# Substitutions in a nanobody against a Streptomyces DksA/TraR zinc finger protein

The nanobody covers a largely helical surface of its target, a DksA/TraR C4-type zinc finger domain-containing protein from Streptomyces. Charged and amide side chains alternate there with exposed hydrophobic residues. All structures and binding outcomes described here are predicted by computation, and none has been measured.

Target sequence: MAGLAPNELDALRENLEEQRRFRIEQLREFGEPSPARAVRLREQRSAGQQEVHLRLAATARMVLADVEAALERMDRGRYGNCHRCARPIPLDRLEIVPQARYCVRCHQAREAER

Starting nanobody sequence: EVQVVESGGGLVQPGGSLRLSCAASGFTSNIPDYAIAWYRQAPGNQHERVAIILLYTITYYRDSVKGRFTISRDNAKNTGYLQMNSLKSEDTAVYYCATTNGLGFSDSGEFDYWGQGTQVTVSS

This is the structural model for those sequences.
């Protein structure tokens, strides 16, 4: 574990859980509805509003998956190191993006490769 | 259009108090901003994070302000607050409010919207 103290890990777990709650709420608000609800929403929403909601839901699903994976890493004692360079991810980054797999530098490098 | 407006800055003596407010509006969702943060920048320095509050309970503070500053939020108004007590001369800076969009933080961890800043001056 990337030199994180037990109290720091505990705080980051609470942070991941808050992120999970937020993304679940986004999915409830903007996610794929039942077929009956989808008909009602199309009748109430413009095409532009529906497109924004679908993008929000897609983002929420992606982040939720990363949050679940980060909780798994934490449970196995593997949380806090960059998956590319193996160095500790700075605490101030984990406070904002607790689900992060990469430090800022490696994240930027991967974005540039796309 | 999303707008972020700070208020509450001013001139205060050492040991005094100020309360900053950050009002955010124009979001496209019913879910309030995931995070509200305060940054500050003194002349000649890079900006630094002072405090951040996440949507539900989590707060983080810069070590130099712990115990003196309190960040809070009113989710119904989508408004954040920074109560600054026991102010010191080194707290003199322009204070900026920063918020996320309705997506929360991207993987970069950057805030999406920034206010224009409010000046806080602590002088004897």

Residues are numbered sequentially along each chain, without an antibody numbering scheme. Each variant is compared with the baseline, the best design up to that point.

## Asp107→Tyr

Predicted affinity increases over the starting design following Asp107→Tyr. In CDR3, the aspartate lies close to the like-charged target Asp66. Tyrosine keeps the backbone hydrogen bond to target Arg93 and the contact with target His107, so relief of repulsion is a plausible explanation. The substitution is carried forward.

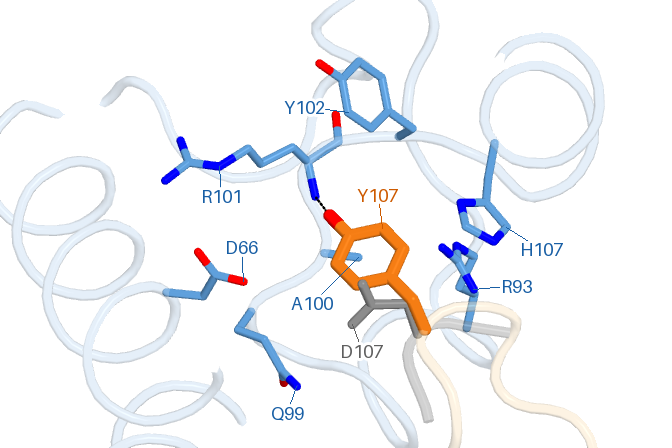
Asp107→Tyr, with the old side chain gray, the new one orange, and target residues including Asp66, Arg93 and His107 blue. These views use one predicted model apiece and draw its polar contacts as dashes; some don't hold up in repeat predictions, and the text doesn't count them.

## Ser29→Val

The Ser29→Val variant is expected to keep about the affinity of the baseline. This CDR1 serine only grazes target Val52, whereas valine rests against it. The added hydrophobic contact brings no evident benefit, and serine stays.

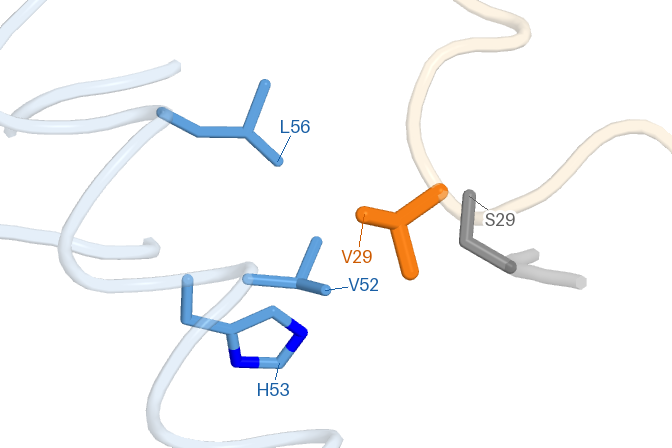
Ser29→Val near target Val52, His53 and Leu56, with the old binder overlaid on the new pose.

## Ile58→His

For Ile58→His, the predicted effect on binding is strongly unfavorable. The CDR2 isoleucine lies against target Asn15 and Glu18. Histidine keeps both contacts and adds hydrogen bonds to target Glu18 and the Glu14 backbone, so the contacts alone do not explain the loss.

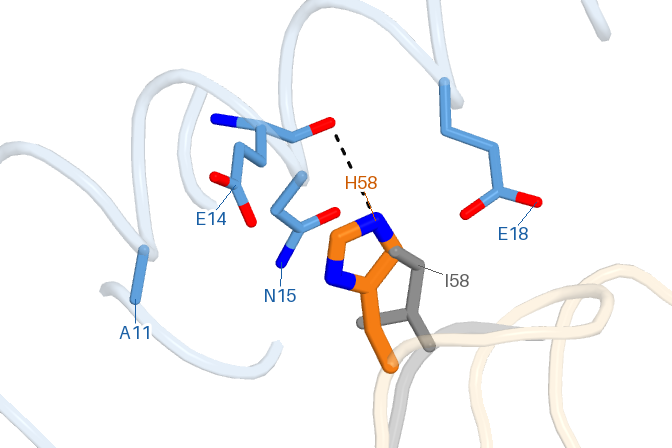
Ile58→His beside target Ala11, Glu14, Asn15 and Glu18.

## Tyr60→Lys

With Tyr60→Lys, modelled affinity is greatly diminished versus the baseline. The tyrosine, in CDR2, hydrogen-bonds to target Asn15 and leans on target Glu95. Lysine forms a salt bridge with Glu95, but the Asn15 bond disappears, the pose shifts, and binder framework Arg49 loses its own bridge to Glu95. The new ion pair thus appears only to replace an existing one.

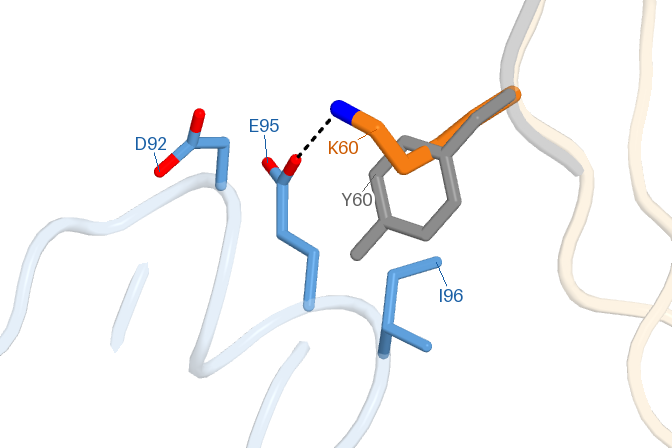
Tyr60→Lys near target Asp92, Glu95 and Ile96, with the old binder overlaid on the new pose.

## Tyr60→Phe

Computed affinity decreases relative to the baseline following Tyr60→Phe. The ring still meets target Glu95 but lacks the hydroxyl needed to bond with target Asn15, suggesting that this hydrogen bond contributes in its own right.

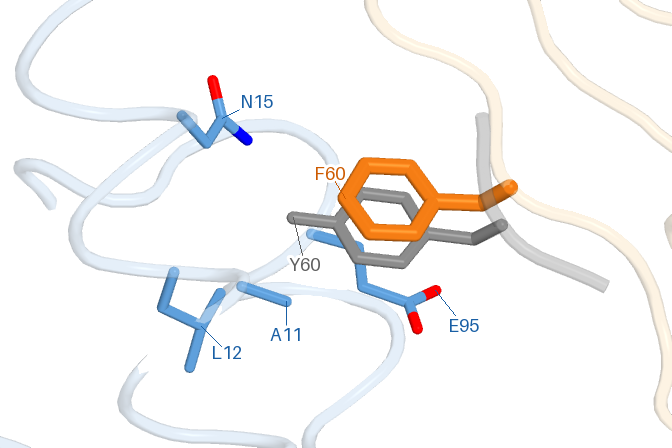
Tyr60→Phe among target Ala11, Leu12, Asn15 and Glu95.

## Tyr60→Pro

The Tyr60→Pro variant is predicted to lose much of its affinity. Proline makes no bond to target Asn15 and scarcely reaches target Glu95, while binder Ile58 loses its hold on target Asn15 and Glu18. The larger penalty than with phenylalanine suggests that the ring matters too, although proline may also distort the backbone.

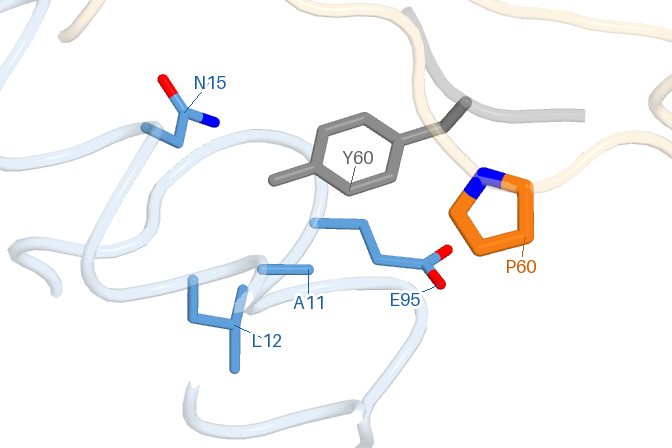
Tyr60→Pro with target Ala11, Leu12, Asn15 and Glu95.

## Ile58→Tyr

The computed call on Ile58→Tyr is strongly unfavorable. Tyrosine contacts target Glu14 and Glu18, giving up the isoleucine's contact with target Asn15. Taken with the histidine result, this suggests that the helix face suits a branched aliphatic side chain better than a polar aromatic ring.

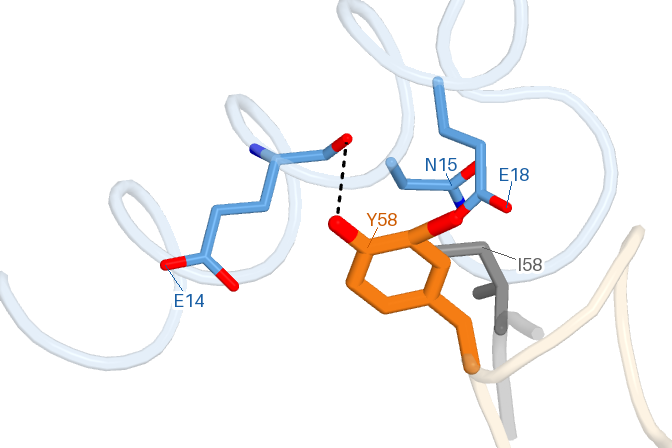
Ile58→Tyr beside target Glu14, Asn15 and Glu18.

## Tyr56→Trp

With Tyr56→Trp, predicted affinity is retained. The CDR2 tyrosine only brushes target Phe22, and tryptophan finds no lasting partner, consistent with a peripheral position. Polar contacts are gained and lost elsewhere, and the baseline is unchanged.

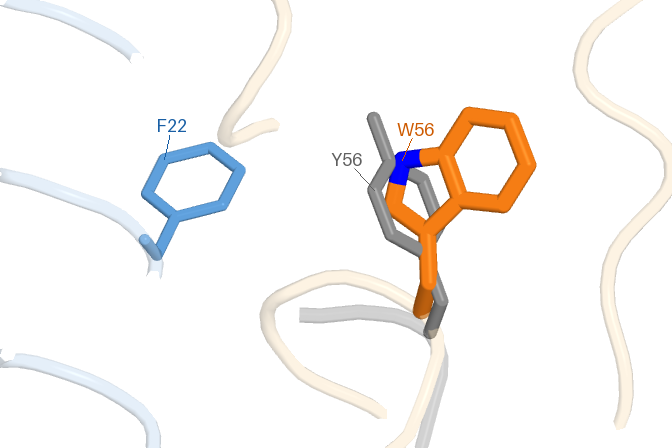
Tyr56→Trp with target Phe22.

## Ile52→Glu and Gly109→Ala

Predicted affinity decreases sharply following Ile52→Glu with Gly109→Ala, and the binder adopts a different pose. In CDR2, Ile52 sits against target Ile96, whereas glutamate only skims target Phe22. Position 109 in CDR3 trades faint contacts with target Arg93, Ile96 and Val97 for equally faint ones with Arg23 and Val63. Placing a charge at a hydrophobic contact could be costly, but neither substitution is tested alone.

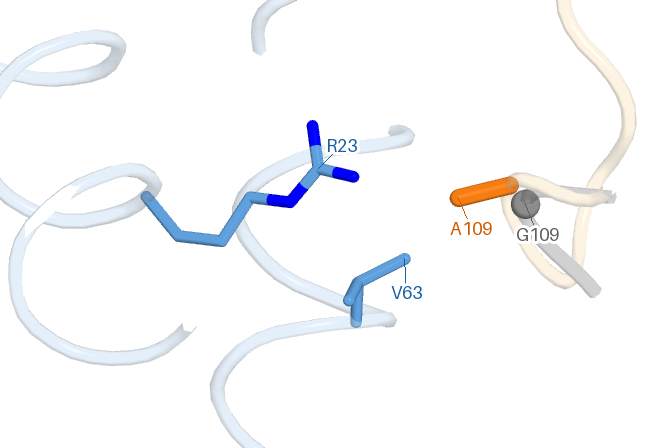
Gly109→Ala near target Arg23 and Val63, with the old binder overlaid on the new pose.

## Tyr107→Trp

The Tyr107→Trp variant is expected to lose affinity. Tryptophan preserves the backbone bond to target Arg93 and the contact with target His107, and also reaches target Met62 and Asp66. These contacts leave the decline unexplained, though the larger ring may fit less comfortably.

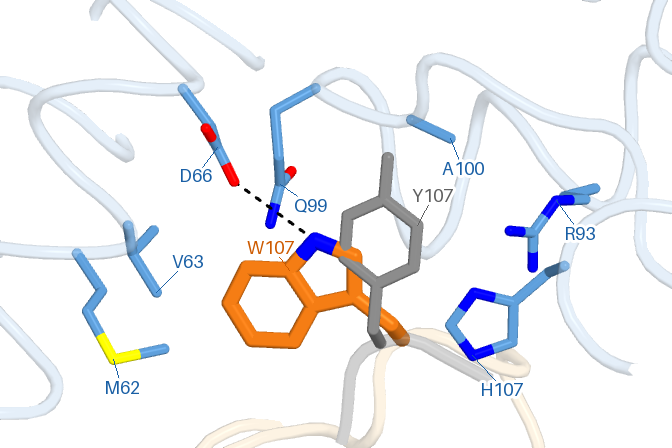
Tyr107→Trp among target residues including Met62, Asp66, Arg93 and His107.

## Ile58→Thr and Tyr60→Asp

For Ile58→Thr with Tyr60→Asp, the binding prediction is strongly unfavorable. The variant cannot be placed reliably on the target, so its contacts are unknown. The original pair covers target Asn15, Glu18 and Glu95, and shorter side chains with an added negative charge plausibly suit this acidic patch poorly. The two effects cannot be separated.

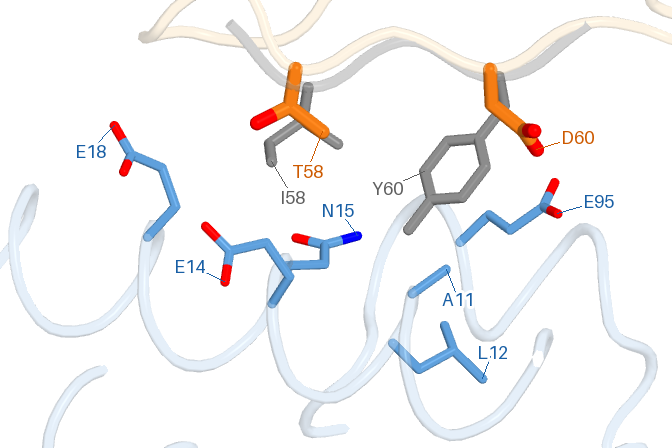
Ile58→Thr and Tyr60→Asp overlaid on the earlier design's pose, near target residues including Asn15, Glu18 and Glu95.

## Gly102→Leu

With Gly102→Leu, modelled affinity is improved over the baseline. The CDR3 glycine lies at the edge of target Leu56, while leucine, in a shifted pose, lightly meets target Gln19, Arg23 and Ile96. The benefit may be indirect, since binder Asp33 gains a contact with target Phe22, a salt bridge to Arg23 and a hydrogen bond to Gln26. This variant becomes the baseline.

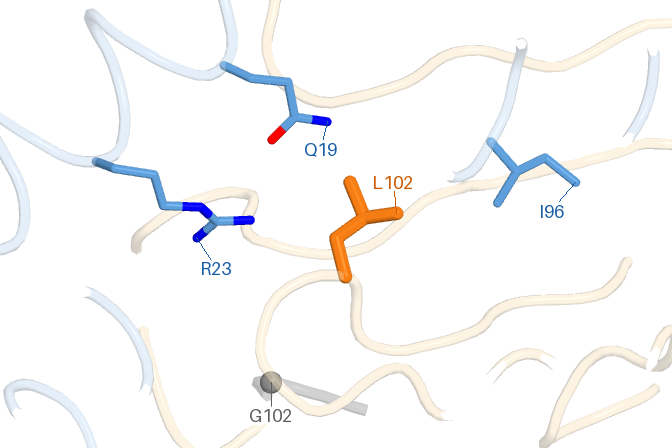
Gly102→Leu near target Gln19, Arg23 and Ile96, with the old binder overlaid on the new pose.

## Ile31→Arg

Computed affinity is maintained following Ile31→Arg. Both side chains at this CDR1 position lie against target Phe22, and arginine adds a salt bridge to target Glu29. The cost of shedding water from the charges may offset that gain. Isoleucine is kept.

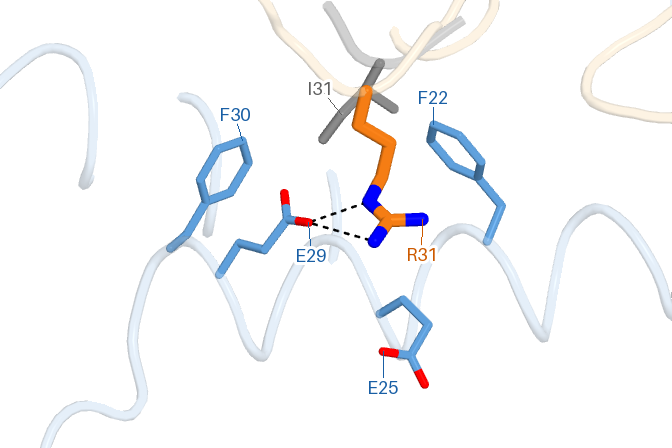
Ile31→Arg with target Phe22, Glu25, Glu29 and Phe30.

## Thr57→Asp and Tyr60→Phe

The variant combining Thr57→Asp and Tyr60→Phe is predicted to lose a great deal of affinity. In CDR2, Thr57 hydrogen-bonds to target Glu18 through both backbone and side chain, whereas aspartate, possibly repelled, holds no stable contact. Phenylalanine touches target Ala11 and Glu95 but again forfeits the Asn15 bond. Tyr60→Phe alone costs less, which hints that Asp57 adds to the loss, although the baselines differ.

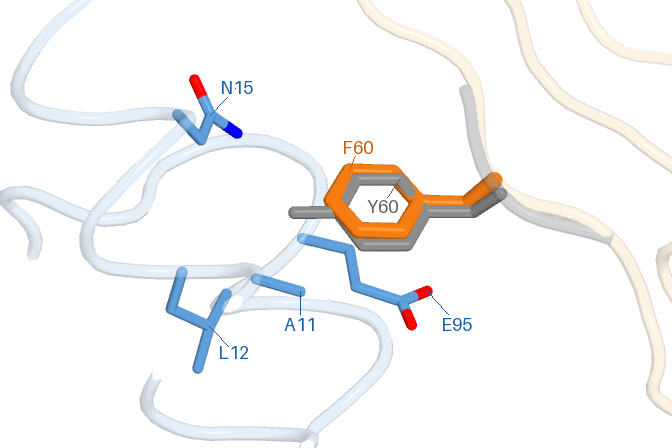
Tyr60→Phe in the double variant, with target Ala11, Leu12, Asn15 and Glu95.

## Ala35→Ile

The predicted effect of Ala35→Ile on binding is neutral. The CDR1 alanine has no persistent target contact, and isoleucine only just reaches target Ile96. Elsewhere, CDR2 gains contacts with target Glu14 and Glu18 while binder Asp33 loses its polar links, changes that may cancel. The substitution is not carried forward.

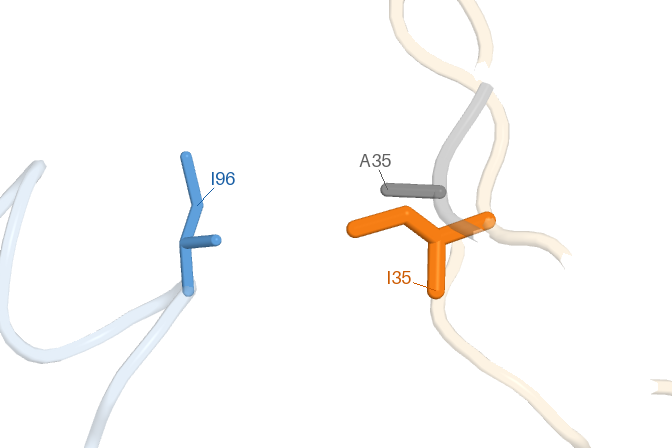
Ala35→Ile beside target Ile96.

## Asp33→Leu and Leu54→Ile

With Asp33→Leu and Leu54→Ile together, predicted affinity is improved over the baseline. Position 33 in CDR1 gives up target Phe22, Arg23 and Gln26 without finding a steady replacement. Position 54 in CDR2 exchanges close contact with target Ile96 for glancing ones with Asn15, Gln19, Glu95 and Ile96.

The pose shifts, and binder Tyr34 gains hydrogen bonds to target Gln19 and the Ile96 backbone, while binder Ile31 settles against target Val52. This rearrangement may account for the gain, which cannot be assigned to either substitution alone. Both are kept.

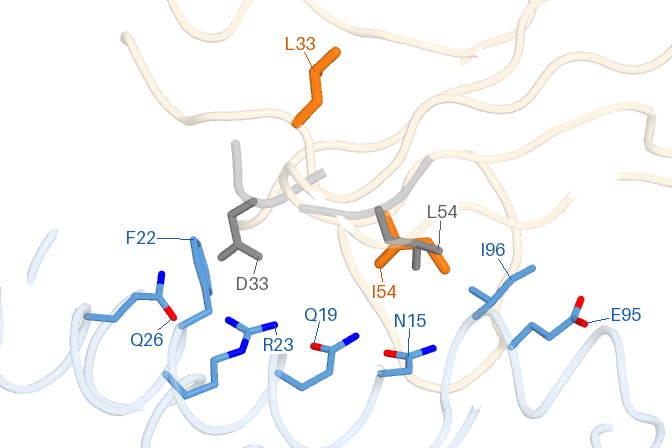
Asp33→Leu and Leu54→Ile near target residues including Gln19, Phe22, Arg23 and Ile96, with the old binder overlaid on the new pose.

## Asp33→Leu, Leu54→Ile, Gly102→Leu and Asp107→Tyr combined

The best design overall carries these four substitutions. It ranks far above the starting nanobody in predicted binding, and its interface is modelled with confidence.

Final nanobody sequence: EVQVVESGGGLVQPGGSLRLSCAASGFTSNIPLYAIAWYRQAPGNQHERVAIIILYTITYYRDSVKGRFTISRDNAKNTGYLQMNSLKSEDTAVYYCATTNLLGFSYSGEFDYWGQGTQVTVSS

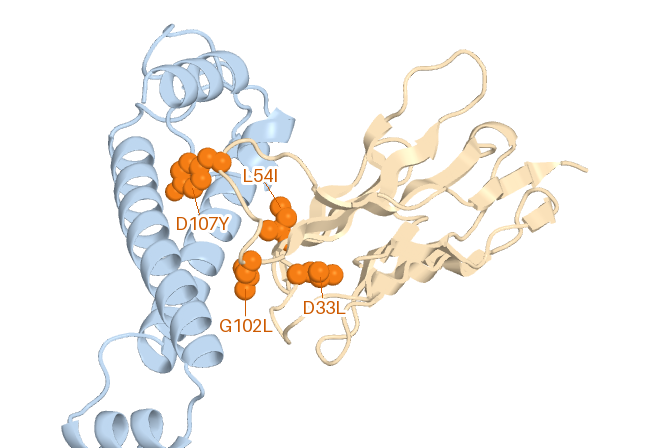
The final complex, with the target pale blue, the binder pale orange and the side chains that differ from the start as orange spheres.

The predictions favor a binder anchored through CDR2, with hydrogen-bonding Thr57 at target Glu18, aliphatic Ile58 across target Asn15 and Glu18, and Tyr60 offering its hydroxyl to target Asn15 and its ring to Glu95. Nearby, binder Arg49 pairs with target Glu95, while binder Ile52 and Phe111 cover target Ile96.

In CDR3, they favor tyrosine over aspartate or tryptophan at 107, where it finally hydrogen-bonds to target Asp66, and leucine over glycine at 102, where it comes to rest on target Phe22. Binder Leu33 and Ile54 are favored as a pair, while the substitutions tried at 29, 31, 35 and 56 make little difference. The changes to avoid, by prediction, are polar rings at 58, loss of the tyrosine at 60, and the combinations that bring an acidic residue into CDR2 at 52, 57 or 60.